# A minibinder against a peptidoglycan binding-like domain

A strand-borne phenylalanine marked the hydrophobic centre of the site on the target, a bacterial peptidoglycan binding-like domain-containing protein. All structures and binding effects described here were computed rather than measured.

Target sequence: MSGFSAFISRLFREATGHNTLNTPTVPIIFQRAPGVATGNDRGISGMDFRVTSGGSVVQTGRTPADGRIIVRLPGGRATLEILHNGNPVATYDVRVRSAALEADNTIPGVQRRLRMLGHQLGHDGPDADGITSDITKLTDRAILDFQIDQKLAFDGHASGTTITNLNTAVNAIP

Starting binder: MRLSPEEHLERRRRREERLRELFARSPDDYSPEEAKEALALSGVSAVVSGAEATDKNKDPEEILKDF

Computed backbone of the complex, before any changes:
């Protein structure tokens, strides 16, 4: 890295550090498969990313071995892009969510917990985030996958033991 | 109509095999389509209940159709 690049990096860190006193952060994990644990052999590493807020790039980097990045959210919200040769191939809306977690025995509550484990539930529902009032195809699939991962009777029903295991798995997220 | 347990297991096995193929190679060597596929088949989560990361990509359901 040249001296000019180091100088620019220092200026950016100082500006970002000053704003960071009022800027929440969110850990985001890119996992090789939906499900529970992180580890160096479970993360998606080596993908470039860019975080944009308020029309400005506020963060860039490359996903590490465990796939875990810390996204800065000026004003509580940002766009996270995964880049391939400088072009976006995936886009995520990252935001602070002030609402309480939905009850674990409701469809939205099960879906929210499955999303916390990394399952992608599609874009149905009023917020286009896969959280719905009715079971969707991708939700059924995620429930079945979770049950298989947990070595449960995989009947596709999120009740009883499945809910207990779902809460345990969410509470174990590092 | 839900898939039979056997159909679901077969689709899951195909998904796992495809992910193994993709992650045997460096992301630097992917096509753009392979990069989208890897992310669509993978897991992405915001780790805390006080935040979320919502996928804004239009193609995940199409990619997931066979998996």

That phenylalanine, target F30, lay against binder L39 and V44. Two binder strands paired with target strands, while the first binder helix faced target R141, D145 and F154. Each mutant was compared with the reference, the best design up to that point.

## The paired strands and their flanks

The first mutant was S42G+S45A+V47A+P60F. Binder S42 hydrogen-bonded to target Q120, S45 to target I29 and Q31, and V47 lay on target P27 and I29; P60 only grazed target H123. Computed binding went up, and this became the reference. A45 kept its strand pairing and met target L117, A47 moved to target M116 and I173, and F60 reached target A90. New hydrophobic contact may explain the gain, though no replacement was isolated.

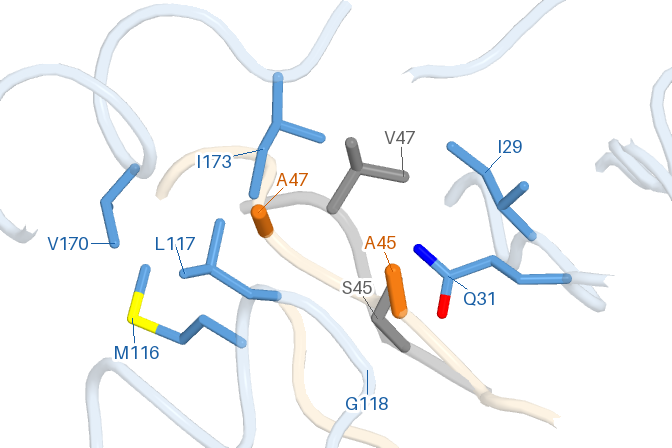
S45A+V47A near target I29, M116, L117 and I173, with old side chains gray, new ones orange and target residues blue. Here and below, any dashes link polar atoms that lie close in one sampled model; the text goes by what most predictions agree on, which may be fewer bonds.

In L19M+F23L+K36R+E52R, the most connected residue replaced was binder E52, which formed salt bridges with target R95, R97, R112 and R115. Binder L19 and F23 bordered target R32, and K36 touched target V89. Predicted binding was essentially unchanged. R52 faced like charges but kept its backbone pairing, suggesting that the salt bridges were dispensable.

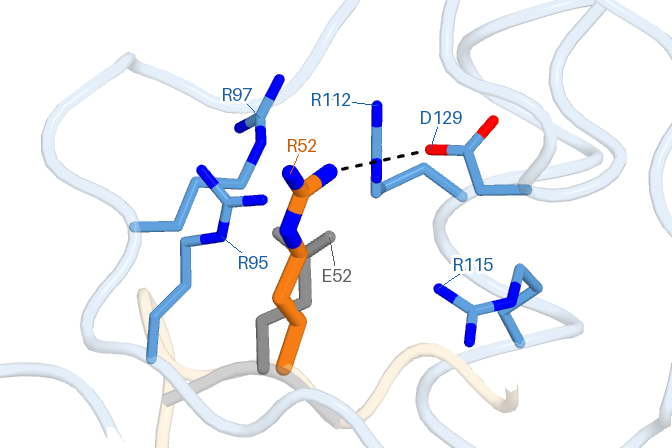
E52R beside target R95, R97, R112 and R115.

V44A+K56N+F67L altered binder V44, on target F30 and Y92; K56, along target T91 to D93; and F67, at the edge of target R141. It came out behind in the prediction. A44 still touched both rings but lost its backbone hydrogen bond to target G118, and N56 kept only backbone pairing. Shorter side chains probably supported the strands less well.

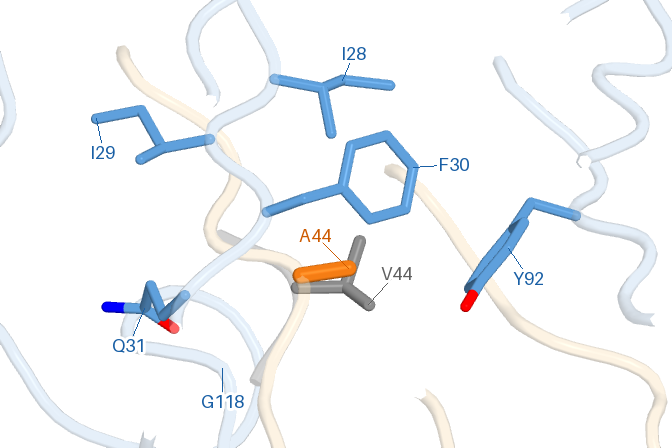
V44A beside target F30, Y92 and G118.

L39R+G42N+V44R+E52R replaced both binder residues covering target F30, along with G42, bonded to target Q120, and the salt-bridging E52. The predicted loss was large, and the binder could not be placed reliably. Since E52R had been tolerated, arginines in the hydrophobic centre were the likelier cause.

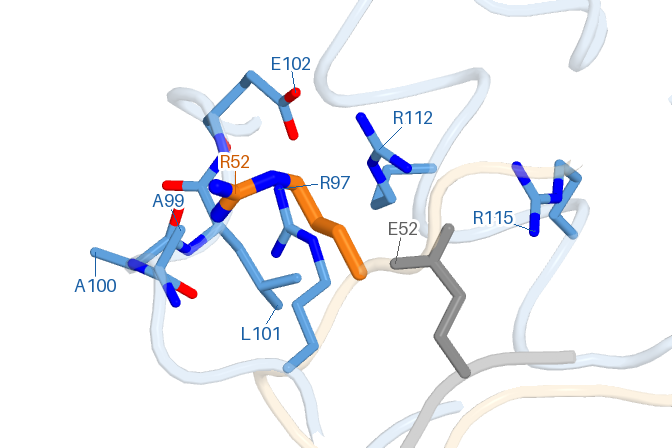
E52R, overlaid on the earlier design's pose, near target R97, R112 and R115.

H8K+T54Y+F67G changed binder H8, which contacted target R141, L144 and D145, and T54, which hydrogen-bonded to target R115, as well as the terminal F67. Computed binding held level. K8 formed a salt bridge with target D140 as binder R2 lost its own, and Y54 spread over target D93, R95 and R115. These exchanges may have cancelled out.

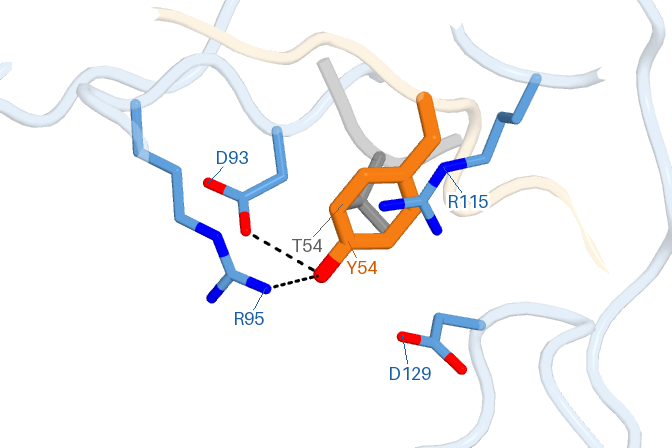
T54Y among target D93, R95, R115 and D129.

## The helices and the rim

Before R15H+G42H+L64M, binder R15 formed a salt bridge with target D145, G42 bonded to target Q120, and L64 rested on target L138. The prediction was a draw. H42 kept the backbone bond and reached target F30 and I44, while M64 made little contact. Binder R11 took over the salt bridge, perhaps compensating for R15.

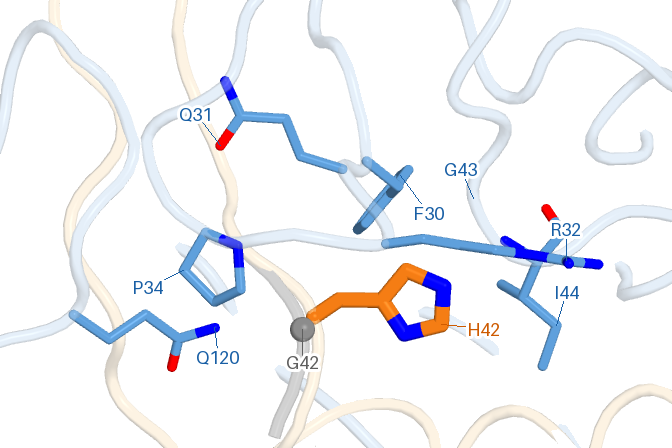
G42H near target F30, I44 and Q120.

R2K+A35G+A51P+L64T involved binder R2, bound to target D140 and G156, and A35, A51 and L64, which touched target H84, V26 and L138 respectively. Computed binding went down. Only P51 retained its contact. The other replacements had each loosened a contact elsewhere without harm, or might weaken a helix as glycine does, so the loss may have been cumulative.

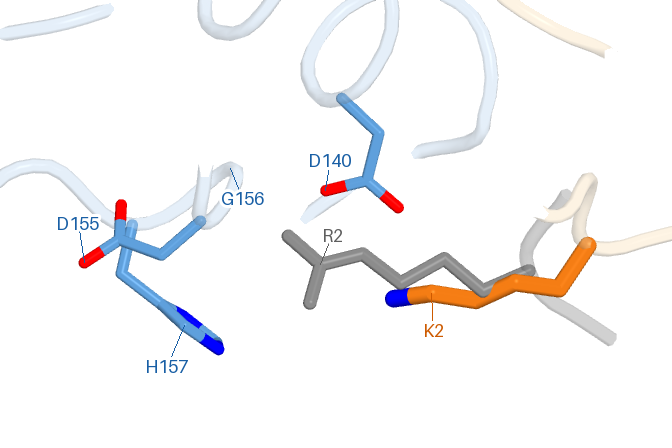
R2K near target D140 and G156.

L19V+E52N+K56R revisited binder L19 at the fringe of target R32, E52 among the target arginines, and K56 on the target strand. Neither a gain nor a loss was predicted. N52 gave up the salt bridges but hydrogen-bonded to target R115, and R56 gained a salt bridge with target D93. Both kept their backbone pairing, which appeared to matter more than the charge at binder position 52.

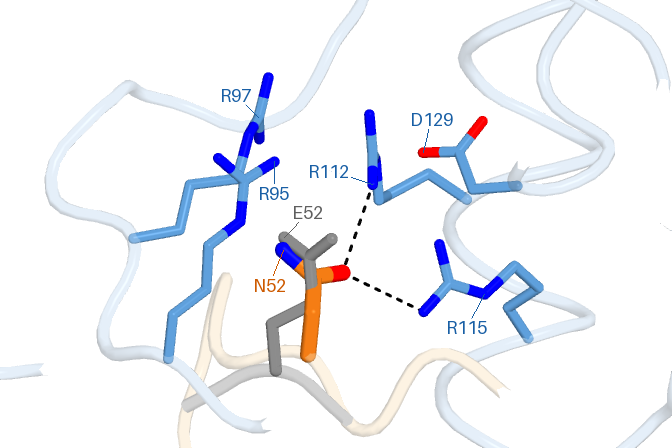
N52, from E52N, beside target R95, R97 and R115.

F23Y+Y30I+T54Y+K58S changed binder F23 on target R32 and I44, Y30 on target M47, T54 beside target R115, and K58 on target H123. A predicted loss followed. Y23 kept its contacts and Y54 repeated its earlier ones, but I30 left target M47 and S58 withdrew from target H123. Binder P27 and D28 also lost contacts, suggesting that their loop had loosened.

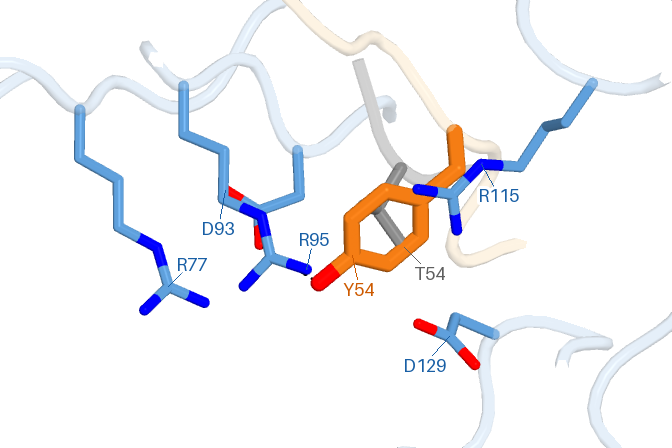
T54Y with target D93, R95 and R115.

## Around the central phenylalanine

L9F+G43P+E52K replaced binder L9 on target F154, G43 paired with target Q31, and again E52. It came out far behind in the prediction. F9 added contact with target I148, K52 met like charges, and P43 pressed against target R32 to P34 while still pairing. Because arginine had been tolerated at binder position 52, proline straining the strand was a plausible cause, though the contacts did not settle this.

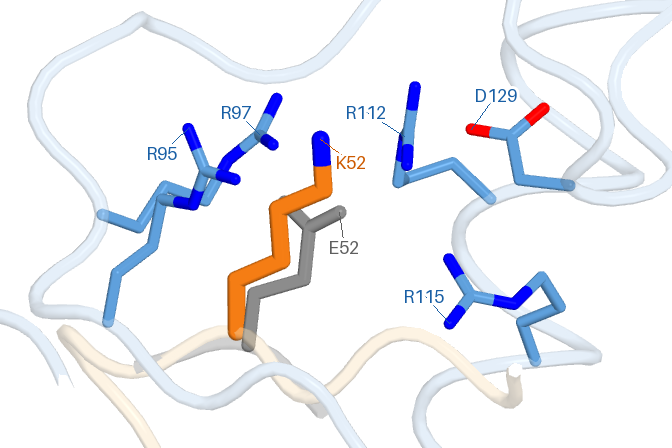
E52K near target R95, R97 and R112.

In Y30A+K36L+F67L, the binder gave up the ring lying on target M47, the lysine on target V89, and the loosely held terminal phenylalanine. Computed binding fell. L36 made scant contact, and both A30 and binder P27 lost target M47. As with Y30I, removing the ring may have unsettled the loop.

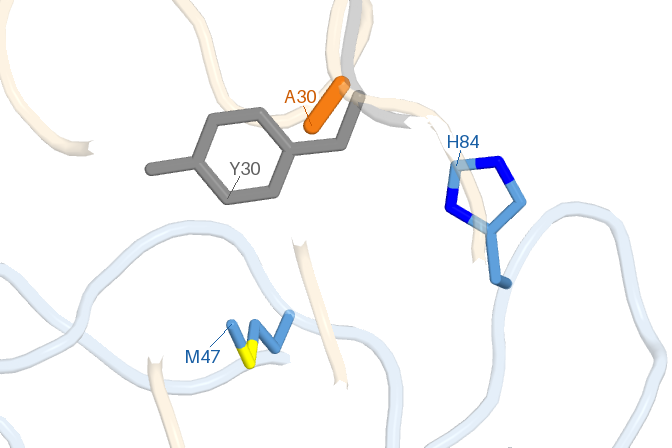
Y30A beside target M47 and H84.

L19V+A40L+V44I+A47S altered the peripheral binder L19, A40 bonded to target Q120, V44 on target F30 and Y92, and A47 on target M116 and I173. The result was a predicted loss. L40 kept its bond, while polar S47 largely left its hydrophobic neighbours. I44 reached target I28 but, like A44, lost the bond to target G118, hinting that valine fitted this space best.

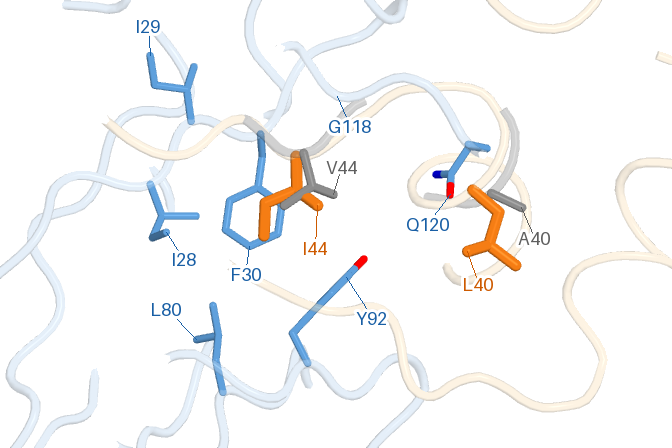
V44I+A40L near target I28, F30, Y92, G118 and Q120.

## The termini, second strand and core

R2Y+L9M+F67D changed binder R2 at target D140, L9 at target F154, and F67 near target R141. Computed binding stayed about the same. Y2 lay along target T136, K137 and D140, apparently making up for the salt bridge, and M9 added target I148. D67 remained mostly free.

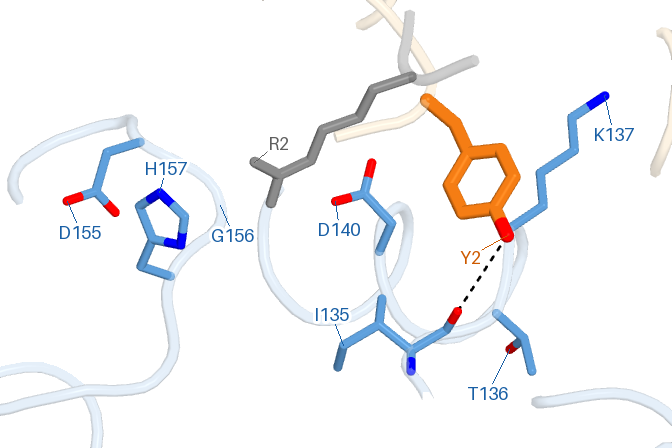
R2Y near target T136, K137 and D140.

G50S+T54V+K58R replaced binder G50, paired with target R97; T54, paired with target D93 and touching target R115 and D129; and K58, on target H123. It came out ahead in the prediction and became the reference. V54 kept only its backbone pairing, S50 and R58 preserved their contacts, and binder S49 gained bonds to target R97 and P174. Valine's preference for strands and a less flexible loop may both have helped.

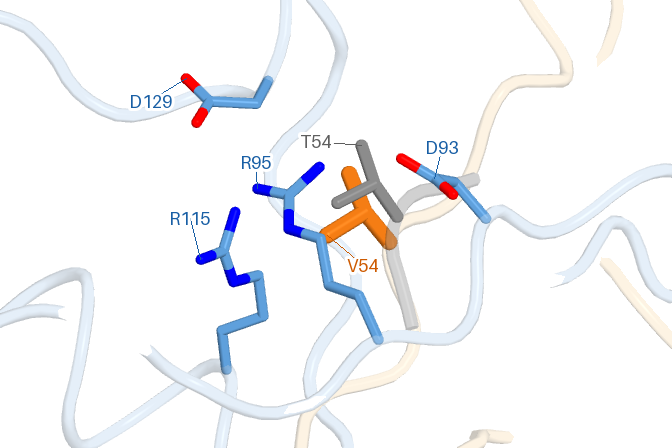
T54V beside target D93, R95, R115 and D129.

L39D+A40S+S50M+K56L changed binder L39, nestled among target F30, I44, M47 and I82, together with A40 at target Q120, S50 at target R97, and K56 along target T91 to D93. Computed binding went down sharply. M50 and L56 kept their contacts, but D39 turned toward target A90 and Y92, and the binder's backbone bonds at positions 39 to 44 to target Q120 and G118 were lost. As with L39R, a charge probably could not occupy the hydrophobic pocket.

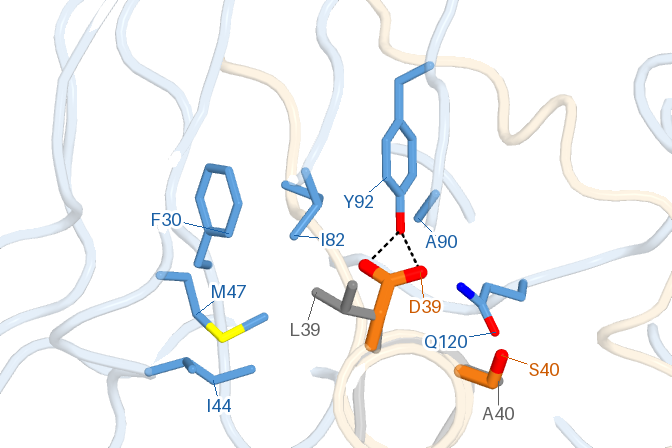
L39D+A40S near target F30, M47, I82, Y92 and Q120.

## What the target asks of a binder

The best design carried S42G+S45A+V47A+P60F and G50S+T54V+K58R, a large predicted gain over the start, with a confidently modelled interface.

Final binder: MRLSPEEHLERRRRREERLRELFARSPDDYSPEEAKEALALGGVAAAVSSAEAVDKNRDFEEILKDF

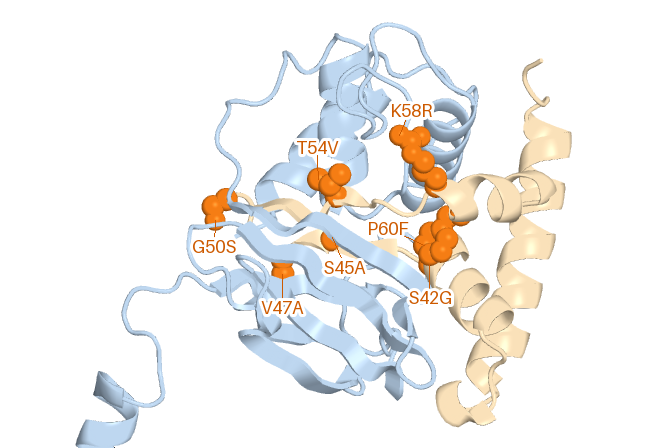
The final complex, with the target pale blue, the binder pale orange and side chains that differ from the start as orange spheres.

The predictions favored a hydrophobic centre framed by backbone pairing. Binder L39 and V44 covered target F30, while binder positions 43 to 47 paired with target P27 to Q31 and positions 50 to 56 with target T91 to R97. Favored side chains were leucine at binder position 39, valine at 44 and 54, alanine at 45 and 47, aromatics at 30 and 60, and long basic residues at 56 and 58. Because replacements always came in groups, each preference remains an inference.

Binder positions 19, 42 and 52 tolerated varied chemistry, despite the target arginines around the last. The predictions argued against charge at binder positions 39 or 44, proline at 43, and removing the ring at 30.